Biochemist: The target is a DUF11 domain-containing protein from Lentzea atacamensis: MTALPGQKVKFSTTVTNTGDTPLFDLRARTTTDGCNTTQGRLAPGATATADCATQAGDESGMPTSTVTATDKLGKKVETSTSVQVKVINPQLTITALWPKDRVEDGELVTITVTVGNPSAQPISDVEVAGEPAACRRTLPVLQPRERLTCTCRAAAPVNSRLTVSGAGAGNVISESAVVRIDHHTTAAETRFHRFAV

The starting nanobody, numbered sequentially along its chain, is: QVQLVESGGGLVQAGGSLRLSCAASGFTGPPTSSRWYRQAPGKEREWVAAINLIGDEKYYADSVKGRFTISRDNAKNTVYLQMNSLKPEDTAVYYCNVWVYPGPYRTEEYWGQGTQVTVSA

Structural biologist: Every structure and binding effect here is computed rather than measured.

Biochemist: Is G103->N, in the binder's CDR3, beneficial, detrimental or neutral?

Structural biologist: Strongly detrimental, by prediction. G103 only grazes the target's R136 and R137, and with asparagine no reliable complex emerges. The loop may need glycine's backbone freedom, so we keep the starting sequence.

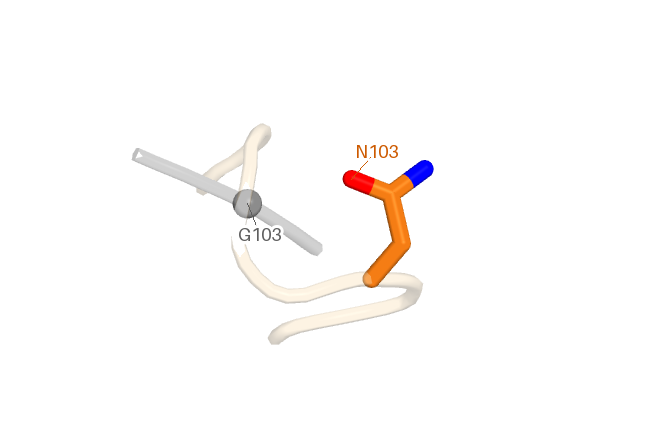
G103->N on the earlier pose, with the old side chain gray and the new one orange; target residues, blue in close-ups, are too distant to appear. Each close-up shows one of several predicted models, with close polar atoms joined by dashes; the text counts only contacts that most of the models share.

Biochemist: What happens to binding with W99->L, also in CDR3?

Structural biologist: It is predicted to go up. Tryptophan lies against the target's L139, P140, V141 and L148, whereas leucine reaches only P140. However, the binder's T32 and S33 now meet target L148, and its R35 hydrogen-bonds to the target's V141 backbone. Removing bulk may let the surfaces settle closer. This becomes the working design.

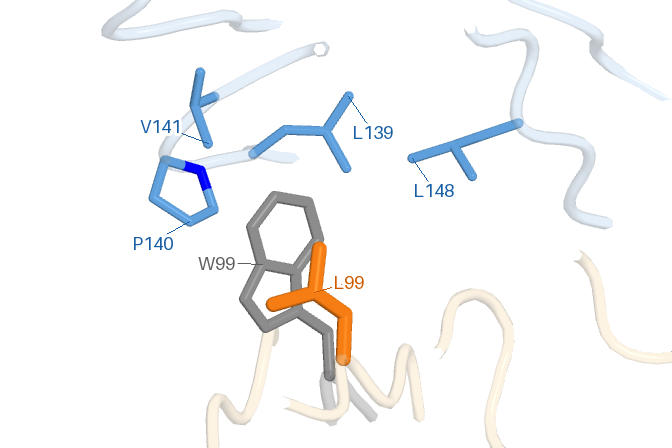
W99->L beside target residues L139, P140, V141 and L148.

Biochemist: How does E57->M in CDR2 affect affinity?

Structural biologist: Predicted affinity drops sharply. E57 forms a salt bridge with the target's R147, which uncharged methionine cannot replace, and the candidate has no dependable docking. That charge pair appears important, so E57 stays.

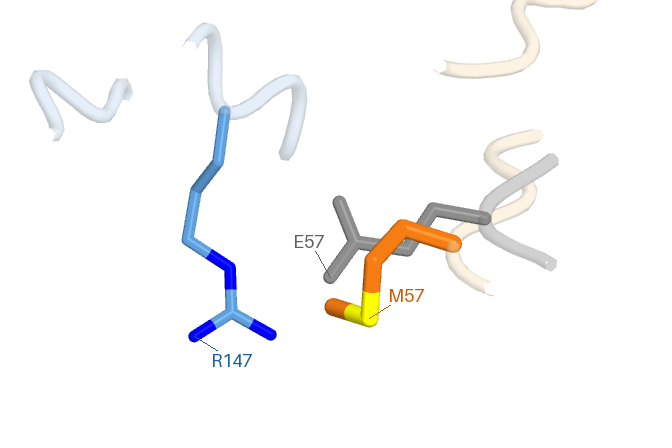
E57->M beside target residue R147.

Biochemist: If the working design acquires L99->Y, which way does binding move?

Structural biologist: Far downward, in the prediction. Leucine rests against the target's P140, while the tyrosine candidate cannot be placed with confidence. A rigid ring with a polar tip probably suits this hydrophobic patch poorly. Leucine remains.

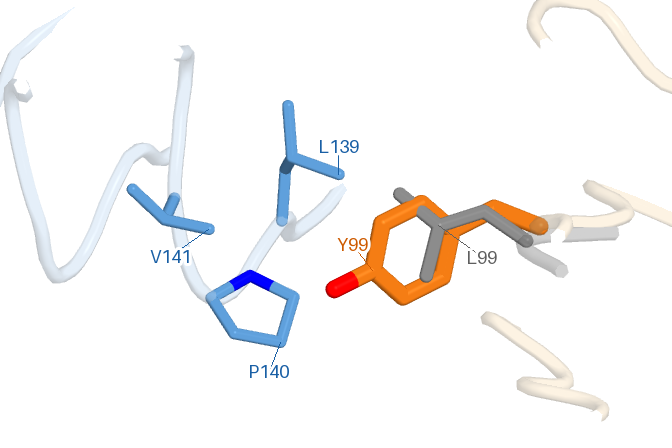
L99->Y beside target residues L139, P140 and V141.

Biochemist: Does R35->Q in CDR1 give a stronger binder, a weaker one or no change?

Structural biologist: A much weaker one, as modelled. R35 both hydrogen-bonds to the target's V141 backbone and forms a salt bridge with its E146. Glutamine is shorter and neutral, presumably unable to do both jobs, and no trustworthy arrangement appears. We keep arginine.

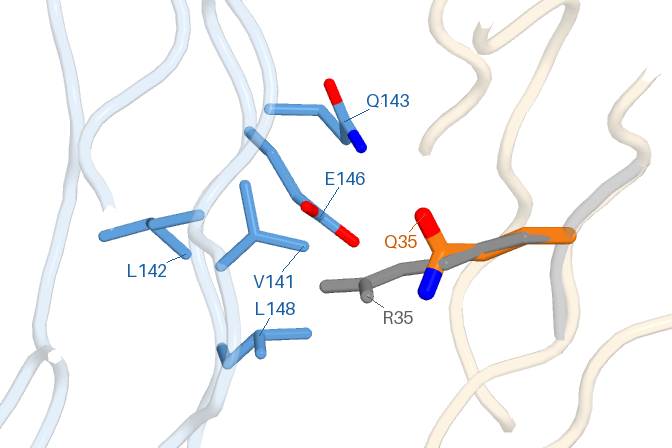
R35->Q on the earlier pose, near target residues V141, L142, Q143, E146 and L148.

Biochemist: What label would you give L99->F?

Structural biologist: Detrimental, according to the prediction. Phenylalanine keeps leucine's contact with the target's P140 and adds its L139, yet touching more does not help. As with tryptophan and tyrosine, the ring may be awkward to accommodate. L99 stays.

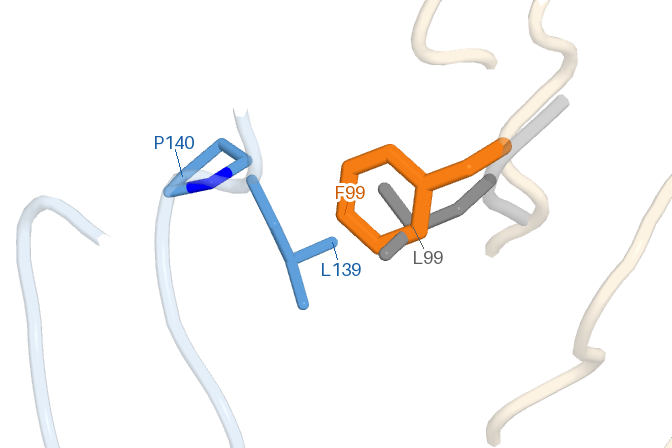
L99->F beside target residues L139 and P140.

Biochemist: What becomes of binding with Y101->F in CDR3?

Structural biologist: It is expected to rise. Tyrosine sits against the target's R137, L139 and L148. Phenylalanine retains R137 and L139 but trades L148 for C150. The hydroxyl has no evident hydrogen-bond partner on the target, so removing it plausibly suits these largely nonpolar surroundings. F101 joins L99 in the working design.

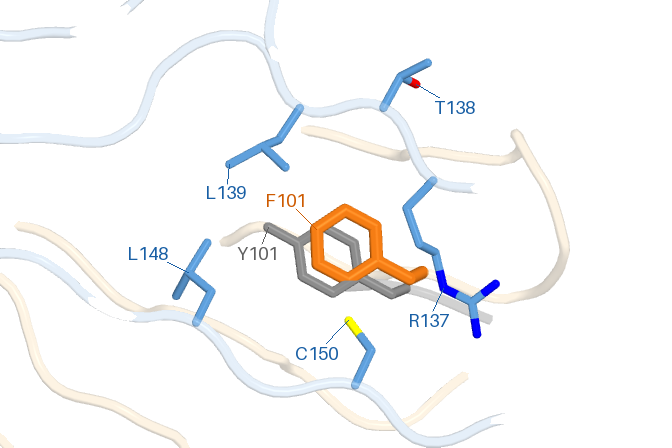
Y101->F among target residues R137, T138, L139, L148 and C150.

Biochemist: How would you evaluate the substitution L99->E?

Structural biologist: Computed affinity falls steeply. Leucine offers the target's P140 a nonpolar surface, whereas glutamate brings a charge that is probably costly to bury there. No credible complex results, and we retain leucine.

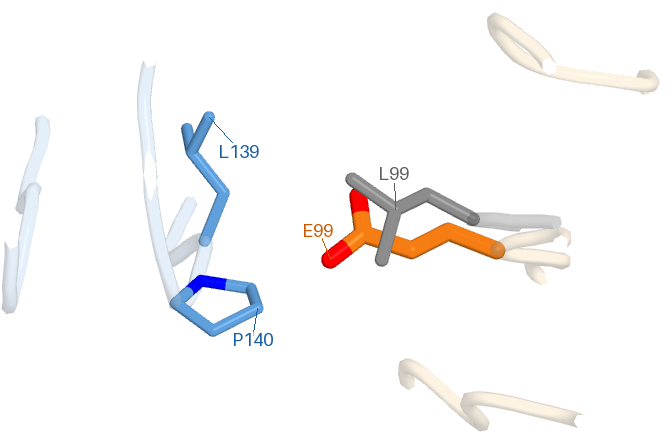
L99->E on the earlier pose, near target residues L139 and P140.

Biochemist: Suppose we take L99->M. Where does binding go?

Structural biologist: Probably nowhere; the prediction stays about flat. Methionine keeps the target's P140 and adds L139, while the binder's T107 loses its close fit against target T138. A flexible hydrophobic chain seems an acceptable stand-in, but without a clear gain, leucine stays.

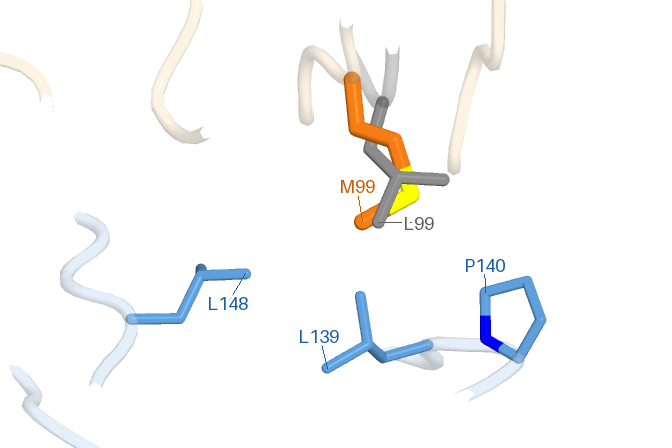
L99->M beside target residues L139, P140 and L148.

Biochemist: Where does G55->E in CDR2 belong: stronger, weaker or unchanged?

Structural biologist: Stronger, by prediction. Glycine has no lasting target contact, but glutamate leans on the target's T149. The binder's I54 also meets T149, and its N52 gains hydrogen bonds to T149 and the target's R147 backbone. Meanwhile, binder T32, S33 and L99 lose contacts with target L148, E146 and P140, respectively. The benefit may come from seating CDR2 along this strand, since the glutamate forms no salt bridge. The working design takes E55.

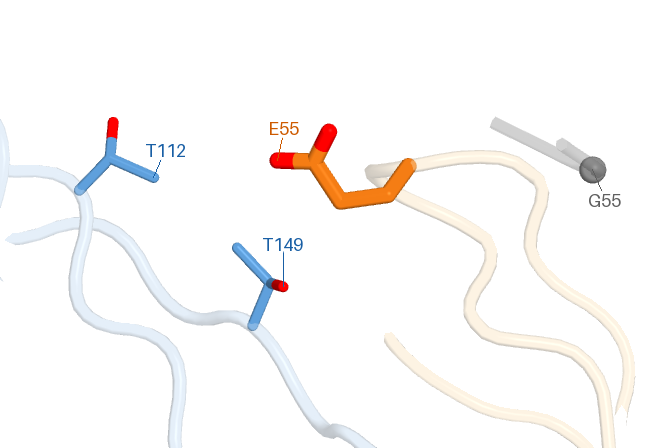
G55->E near target residues T112 and T149, with the old binder laid onto the new pose.

Biochemist: Would you call R35->W beneficial, detrimental or neutral?

Structural biologist: Severely detrimental in the model. Arginine's links to the target's V141 and E146 disappear, and the binder shifts. Tryptophan instead hydrogen-bonds to the target's G6 backbone and lies against its K8 and Q55. Binder E55, Y59 and P104 also lose contacts. As with glutamine, the loss of a long, positive side chain seems to unseat the interface. R35 stays.

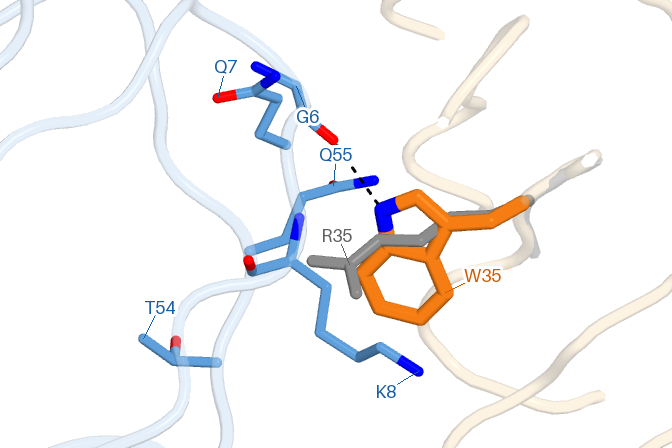
R35->W near target residues G6, Q7, K8, T54 and Q55, with the old binder laid onto the new pose.

Biochemist: What does Y105->K in CDR3 do to binding?

Structural biologist: Predicted binding stays roughly put. Tyrosine hydrogen-bonds to the target's E127 and covers E127, R136, R137 and T138. Lysine keeps only the contact with R136, including their backbone-to-backbone hydrogen bond. The binder's F101 and P104 also lose target C150 and A133, respectively. Backbone pairing may matter more here than the ring, but nothing is gained, so Y105 remains.

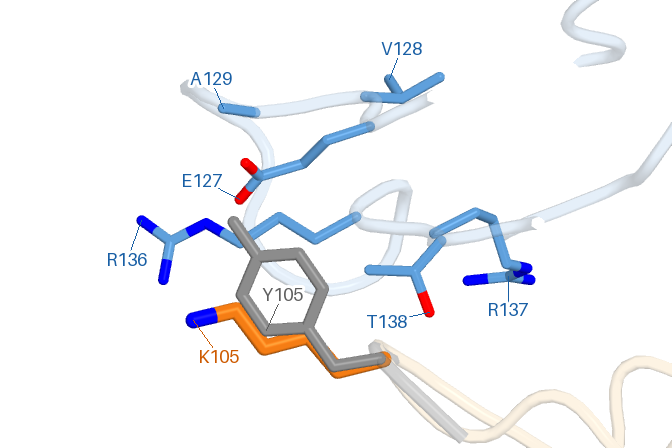
Y105->K among target residues E127, V128, A129, R136, R137 and T138.

Biochemist: What is the effect of N52->H, in CDR2, on affinity?

Structural biologist: Modelled affinity decreases. Asparagine hydrogen-bonds to the target's R147 backbone and T149. Histidine keeps the backbone bond and loses T149, instead bonding to the target's E146 and touching its L148. The compact amide may fit this strand better, and we keep it.

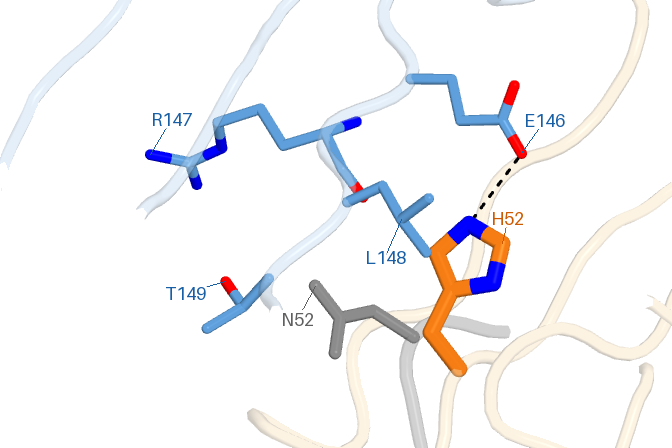
N52->H beside target residues E146, R147, L148 and T149.

Biochemist: With E109->D in CDR3, which direction would binding take?

Structural biologist: Essentially neither, by prediction. Glutamate and the shorter aspartate both just skim the target's P140, so length seems unimportant at this edge. The working design is unchanged.

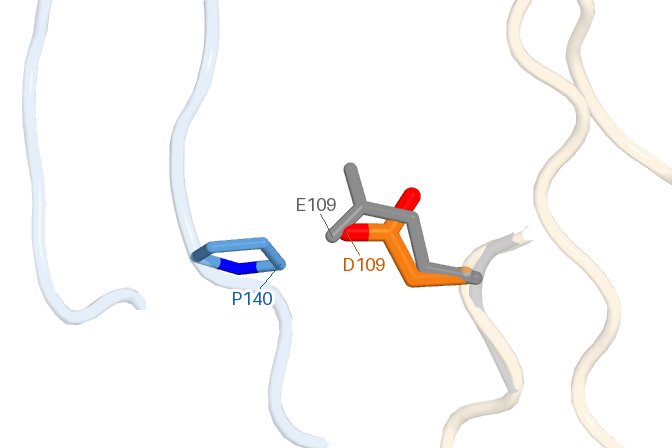
E109->D near target residue P140.

Biochemist: And is the E109->S candidate stronger, weaker or the same?

Structural biologist: About the same, as computed. Serine gives up the faint touch on the target's P140, and the binder's F101 loses target L139. The negative charge appears dispensable, but removing it brings no clear advantage, so E109 stays.

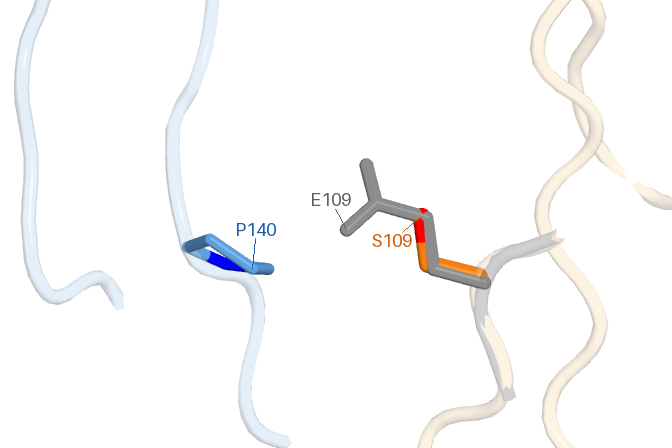
E109->S near target residue P140.

Biochemist: Which design comes out best overall?

Structural biologist: The one carrying W99->L, Y101->F and G55->E. It is predicted to bind far better than the start, with a confidently modelled interface. Its sequence is: QVQLVESGGGLVQAGGSLRLSCAASGFTGPPTSSRWYRQAPGKEREWVAAINLIEDEKYYADSVKGRFTISRDNAKNTVYLQMNSLKPEDTAVYYCNVLVFPGPYRTEEYWGQGTQVTVSA

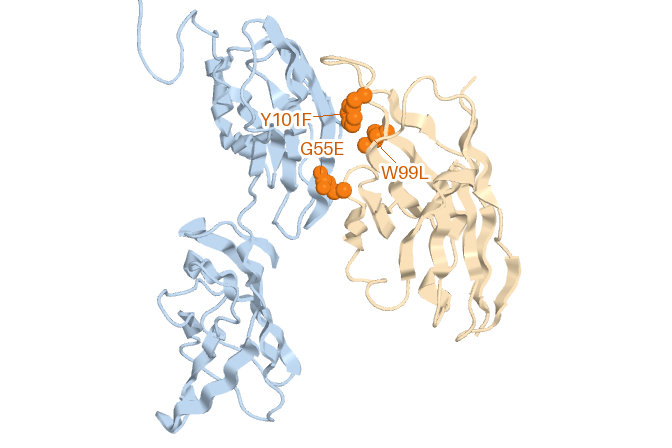
The final complex, with the target pale blue, the binder pale orange and side chains that differ from the start as orange spheres.

Biochemist: So what does this target want from a binder?

Structural biologist: The predictions favor complementary charges: binder R35 facing the target's E146 and V141 backbone, and binder E57 facing its R147. They also favor a CDR2 seated against the target's T149, with asparagine at 52 for hydrogen bonds and glutamate rather than glycine at 55.

In CDR3, they prefer leucine or methionine at 99, phenylalanine at 101 against the target's L139, L148 and C150, and glycine at 103. Position 105 pairs with the target's R136 backbone as either tyrosine or lysine, and 109 tolerates aspartate or serine. Binder Y37, W47, Y59 and T107 also contact the target, though their preferences are untested.

The predictions argue against breaking either salt bridge, placing an aromatic ring or negative charge at 99, or introducing histidine at 52 or asparagine at 103.